User: A tryptophan stands out in the binding site of this target, a carrier domain-containing protein from Actinomycetes.

The target sequence is MGLRTATRTGRGADINTDELSPESIQLWLTGLVARHVERPPMEIDRDVPLSEYGLDSVYVLALCADIEDHWGVSVEPTLMWDYPTIAGFGNALLELINESRPVS

The starting minibinder is SPSREEKLRDLLEEMLPVLIEMFERDDDADEEIIDLYDEVFEALERGAPASTERRLLREFIRLFKRRRRQ

In silico complex, binder last:
């Protein structure tokens, strides 16, 4: 079942960006992480593990909350342990979003 | 490497001090924070099925979203 795709592609959803690309997801994640750690986005390296920016596992839950609000997909927090960088996690998130959306 | 169940339990353990911090930093004692803390503590002490652990994680996420909204 394409869980939550109706909340993202349906009418009245707050999502109006259809930029589902590795670049857009990584940019969004970079901005989110930068805001959480209070650093400029240009200081956030997509290939550095998030733990090196001082994010602990509880703040991973906060990131999961923001992801669910923005993309409408439920993300298990343990996924961040499998893909601890923005690049790796962004690719996994893109796949999850595509599986939940019947775009084509 | 640790199983997914072990990772879930470790995450619940890390939620406890954050819930205490949230409660102590806001003089508005939020019964939801206290209740969630008690449920997480009970789940860790007695063990809980994965469905219960996921529900507690979702409750934490919901509480965090509400407080970040402020």
């Amino acid at each position: 079942m394409g869980l939550r795709t109706a909340t993202r592609t349906g009418r009245g959803a707050d999502i109006n960006t259809d930029e589902l690309s590795p670049e857009s997801i990584q940019l969004w994640l970079t901005g989110l992480v930068a805001r959480h750690v209070e650093r400029p986005p240009m200081e956030i390296d997509r290939d550095v593990p998030l733990s090196e920016y001082g994010l602990d596992s509880v703040y991973v839950l906060a990131l999961c909350a923001d992801i669910e609000d923005h993309w409408g997909v439920s993300v298990e927090p343990t996924l961040m342990w499998d893909y601890p960088t923005i690049a790796g996690f962004g690719n996994a998130l893109l796949e999850l979003i595509n599986e939940s959306r019947p775009v084509s | 490497s640790p199983s997914r169940e072990e990772k879930l339990r470790d995450l619940l353990e890390e939620m406890l001090p954050v819930l205490i911090e949230m409660f102590e930093r806001d003089d508005d004692a939020d019964e939801e924070i206290i209740d969630l803390y008690d449920e997480v503590f009970e789940a860790l002490e007695r063990g809980a099925p994965a469905s219960t652990e996921r529900r507690l994680l979702r409750e934490f996420i919901r509480l965090f979203k509400r407080r970040r909204r402020q």

How do they meet?

Expert: The binder's first and third helices lie against a mostly helical surface that includes the target's Trp81, Leu61 and several acidic residues. Every structure and binding effect here is a computational prediction, not a measurement. Each trial makes a substitution in the reference, the best binder so far.

User: Does L11I gain or lose affinity?

Expert: Neither; predicted affinity is conserved, so the reference stays. The binder's Leu11 packs against the target's Ser57, Leu61, Pro77 and Trp81. Isoleucine, similarly hydrophobic, keeps all but Pro77.

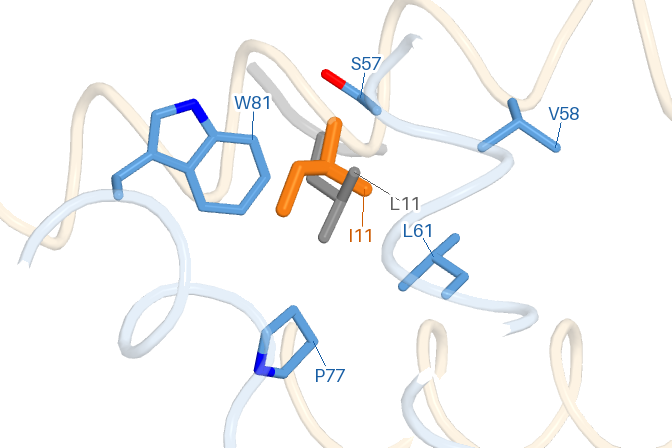
L11I near the target's Ser57, Leu61, Pro77 and Trp81, with the old side chain gray, the new one orange and target residues blue. Here and below, any dashes link polar atoms that lie close in one sampled model; the discussion ignores those that don't recur across predictions.

User: What is your best estimate for R4D?

Expert: It preserves binding, by this estimate, and is not adopted. In the first helix, Arg4 hydrogen-bonds to the target's Thr78 and forms a salt bridge with Asp82. Aspartate loses both and puts like charges together, so the contacts don't explain the tolerance.

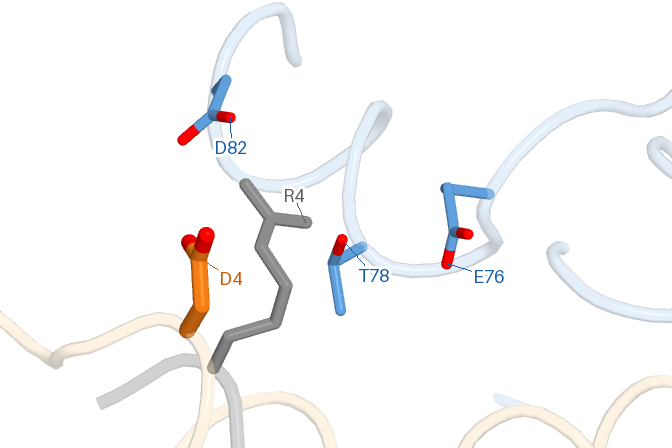
R4D with the target's Thr78 and Asp82.

User: I need a binder at least as good as the reference. Does K7V clear that bar?

Expert: Yes, it is predicted to match the reference, which stays. Valine keeps Lys7's packing against the target's Thr78 and Trp81 but loses the salt bridge to Asp82, suggesting that this charge pair is dispensable.

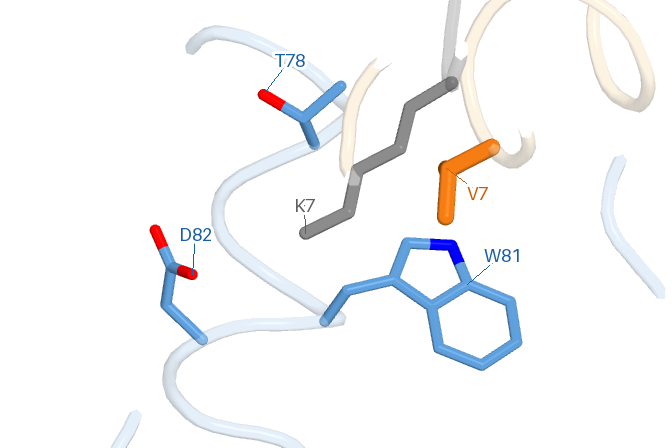
K7V with the target's Thr78, Trp81 and Asp82.

User: Could E14G boost binding?

Expert: Yes, a boost is predicted, and this becomes the reference. The binder's Glu14 hydrogen-bonds to the target's Ser57 but sits near the negative Asp56. Glycine only grazes Ser57 and Val58, so relief of repulsion may outweigh the lost bond.

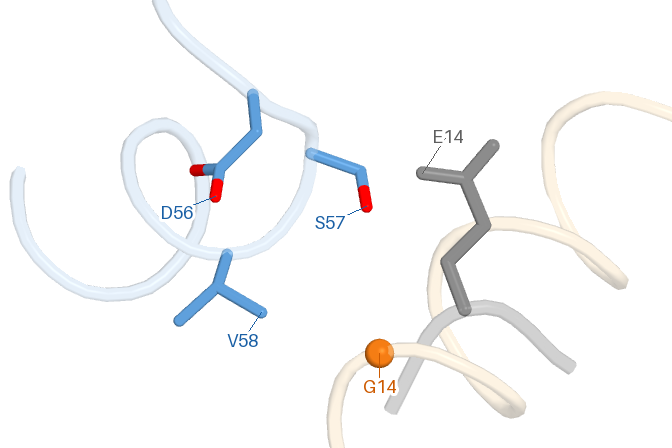
E14G with the target's Asp56, Ser57 and Val58.

User: Does R58A gain or lose affinity?

Expert: It loses predicted affinity and is dropped. In the reference, the third helix's Arg58 forms a salt bridge with the target's Glu68 and a hydrogen bond to the backbone of Val75. Alanine, short and nonpolar, makes no lasting contact.

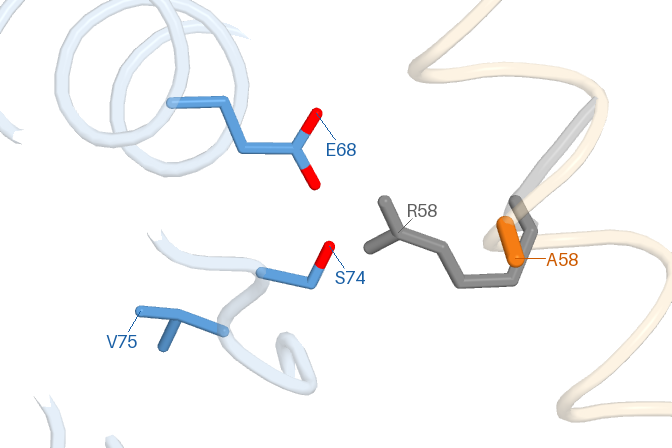
R58A with the target's Glu68, Ser74 and Val75.

User: Would L11R strengthen, weaken or preserve binding?

Expert: It weakens binding greatly, by this estimate, and is discarded. Leu11 rests against the target's Ser57, Leu61 and Trp81, whereas the arginine variant cannot be placed reliably on the target. Burying a charge in this largely nonpolar patch is probably costly.

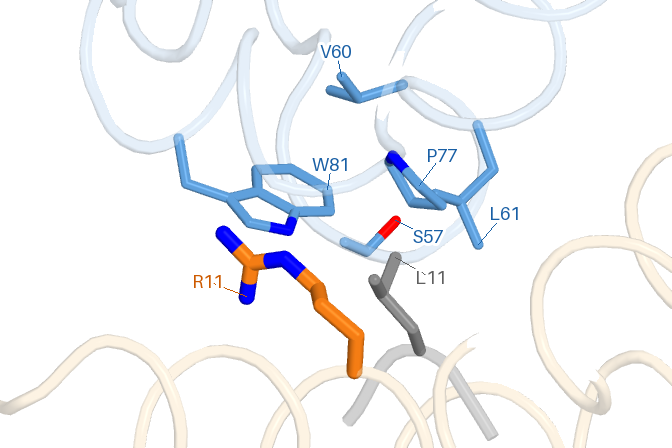
L11R with the target's Ser57, Leu61 and Trp81.

User: Is R58K at least as good as the reference?

Expert: No, it is predicted to fall far short. Lysine keeps the charge but only brushes the target's Ser74, losing the bonds to Glu68 and Val75. Arginine's reach and branched, hydrogen-bonding tip seem to matter, though the contacts don't explain why lysine fares worse than alanine.

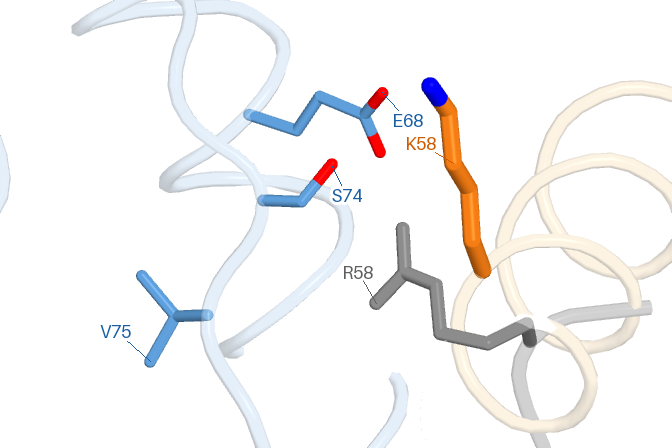
R58K with the target's Glu68, Ser74 and Val75.

User: Could F64L improve binding?

Expert: Yes, the prediction improves, and F64L joins E14G in the reference. In the third helix, Phe64 lies against the target's Ala62 and Ala65, while leucine meets Leu61 and Ala62. The binder's Ile61 also reaches the target's Pro77, and its Arg68 reaches Asp66. The smaller side chain may let the helix settle more snugly.

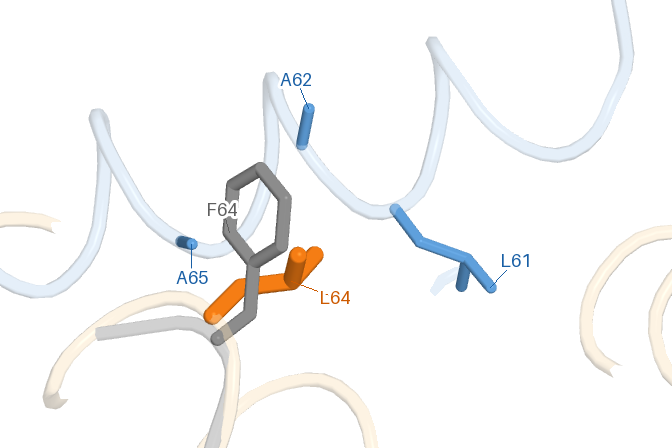
F64L with the target's Leu61, Ala62 and Ala65.

User: Does affinity rise or fall with K7Y?

Expert: Predicted affinity rises, and the reference takes on K7Y. By now Lys7 touches only the target's Trp81. Tyrosine keeps that packing and adds a hydrogen bond to the backbone of Pro77, plausibly benefiting from both its ring and its hydroxyl. Nearby, the binder's Pro2 gains a backbone hydrogen bond to Trp81, while its Leu11 shifts from Trp81 to Val60.

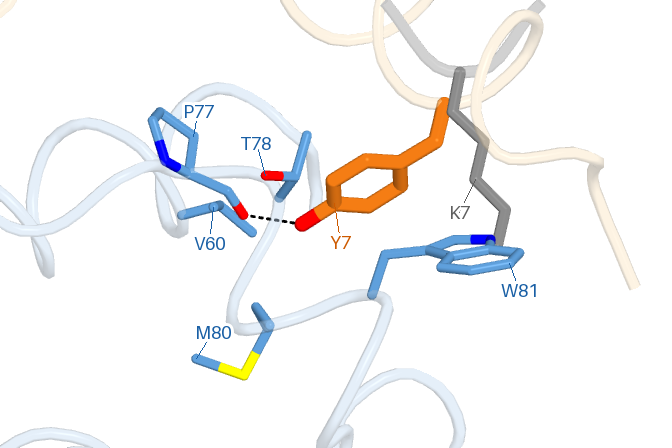
K7Y with the target's Pro77, Thr78 and Trp81.

User: How do you estimate G14K affects binding?

Expert: It weakens binding, by this estimate, so glycine stays. Lysine presses against the target's Ser57 and Val58, which glycine scarcely meets, but the binder's Asp10 loses its backbone hydrogen bond to Ser57. Since glycine beats both glutamate and lysine, crowding may matter as well as charge.

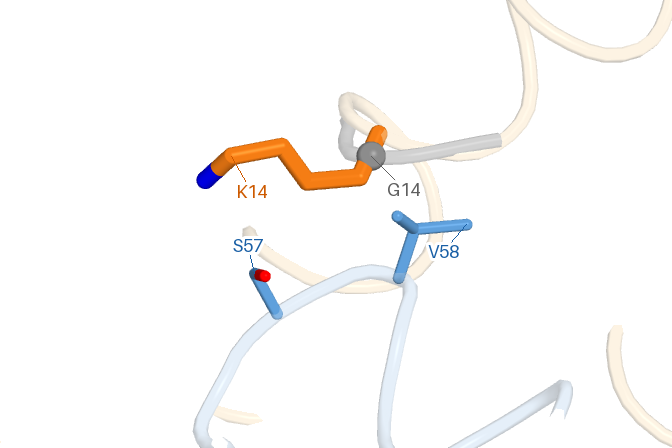
G14K with the target's Ser57 and Val58.

User: Does V18Y measure up to the reference?

Expert: Yes, it matches it in the prediction, without replacing it. Valine and tyrosine at this first-helix position both lean on the target's Val58, so the larger ring appears to be accommodated but adds little.

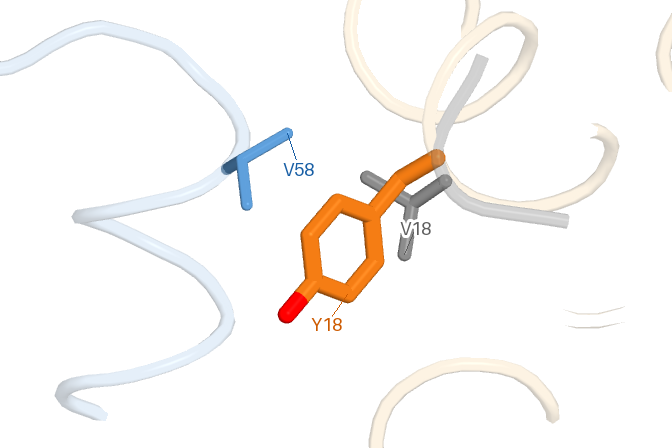
V18Y with the target's Val58.

User: Could I61E boost binding?

Expert: No, binding is expected to drop sharply, so isoleucine stays. The binder's Ile61 nestles among the target's Leu61, Cys64, Ala65 and Pro77. Glutamate keeps only Leu61 and brings negative charge close to Glu68, while the binder's Arg58 loses its bond to Val75. Lost packing and repulsion probably both contribute.

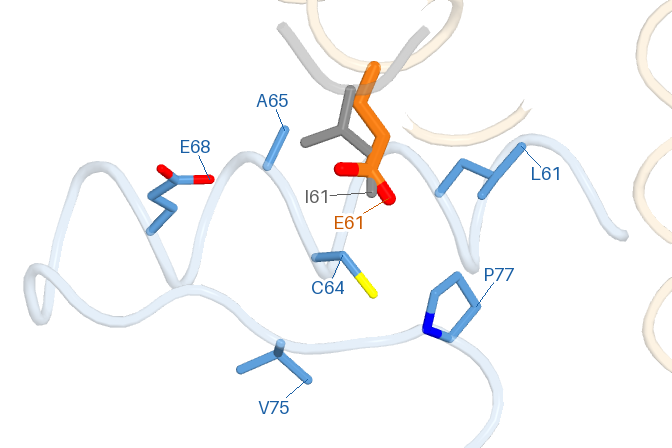
I61E with the target's Leu61, Cys64, Ala65, Glu68 and Pro77.

User: Does K65H gain or lose affinity?

Expert: It loses a great deal of predicted affinity and is set aside. The binder's Lys65 lies along the target's Ala65, Glu68 and Asp69, forming a salt bridge with Glu68. Histidine, shorter and mostly uncharged, touches only Asp69, and the binder's Arg58 loses its bonds to Glu68 and Val75. New salt bridges elsewhere apparently fail to compensate.

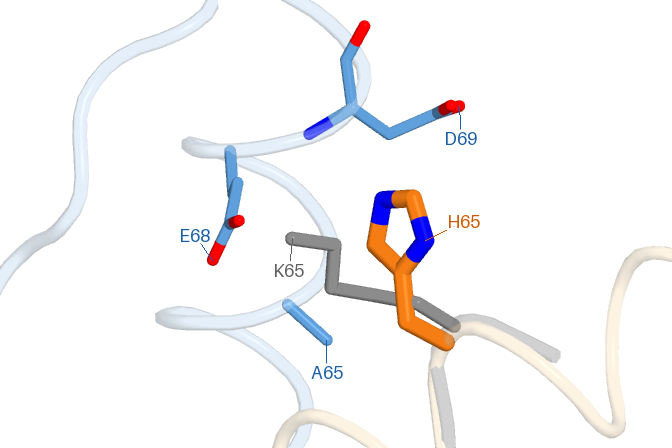
K65H with the target's Ala65, Glu68 and Asp69.

User: What is your estimate for Y7L?

Expert: Binding weakens, by this estimate, so tyrosine stays. Leucine still meets the target's Trp81 but cannot hydrogen-bond to the Pro77 backbone, and the binder's Arg4 slips off Trp81. Hydrophobic contact alone seems not to reproduce tyrosine's advantage.

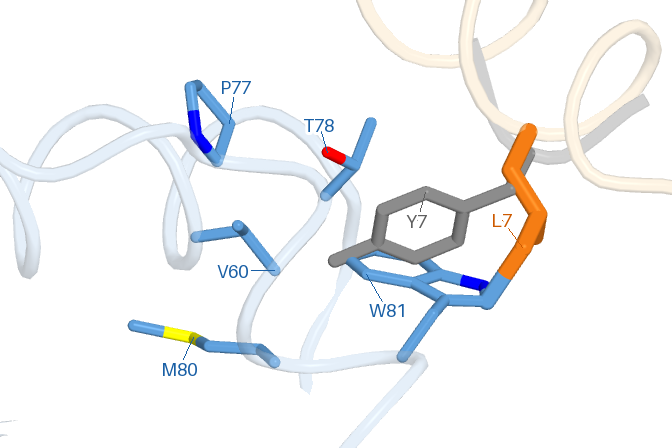
Y7L with the target's Pro77 and Trp81.

User: Does L11K clear the bar set by the reference?

Expert: No, it falls far short in the prediction. Leu11 now sits against the target's Ser57, Val60 and Leu61, and with lysine no dependable bound arrangement emerges. As with arginine, the patch seems to reject a long, positively charged side chain.

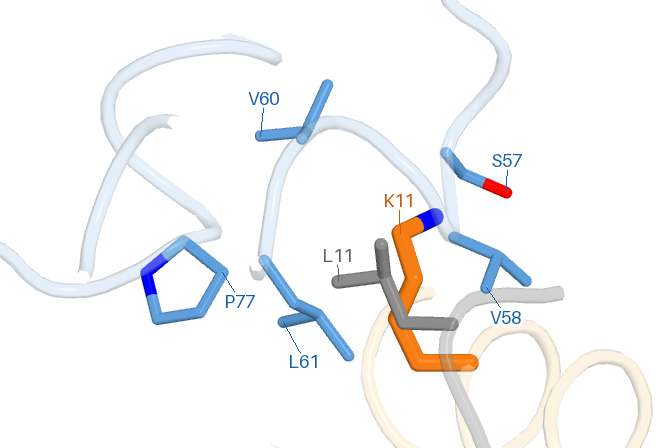
L11K with the target's Ser57, Val60 and Leu61.

User: Could L11I boost binding in the current reference?

Expert: Yes, it is predicted to, and it is carried forward. Isoleucine keeps the target's Ser57 and Leu61 but gives up Val60, while the binder's Phe60 regains Val58. These contacts don't clearly explain the gain. The same substitution is neutral in the starting design, so its value may depend on the intervening changes.

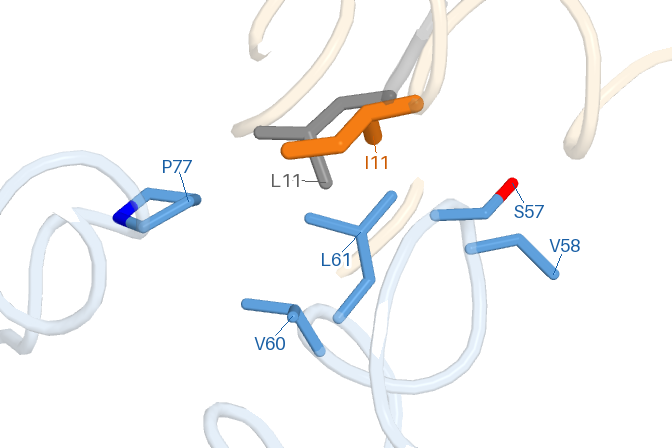
L11I with the target's Ser57, Val58, Val60 and Leu61.

User: Which design is best overall?

Expert: The K7Y/L11I/E14G/F64L variant has a confidently modelled interface and is predicted to bind far better than the start.

Its sequence is SPSREEYLRDILEGMLPVLIEMFERDDDADEEIIDLYDEVFEALERGAPASTERRLLREFIRLLKRRRRQ

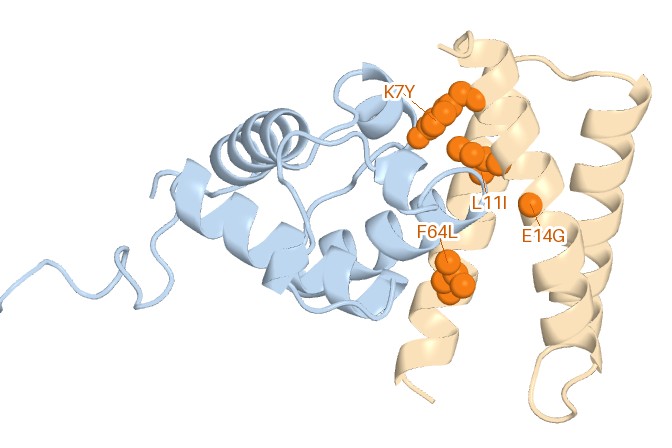
The final complex, with the target pale blue, the binder pale orange and side chains that differ from the start as orange spheres.

User: What does this target want from a binder?

Expert: The predictions favor a hydrophobic core around the target's Leu61, supplied by the binder's Ile11, Ile61 and Leu64 alongside Met15, Leu57 and Phe60. They favor tyrosine at binder position 7, packing against the target's Trp81 and bonding to the Pro77 backbone, and glycine at 14, beside the target's Ser57. The target's acidic Glu68 is best met by the binder's Arg58 and Lys65, whereas binder positions 4 and 18 tolerate the changes tried.

They disfavor positive charge at binder position 11, negative charge at 61, long charged side chains at 14, and replacements at 58 or 65 that give up the salt bridges to Glu68.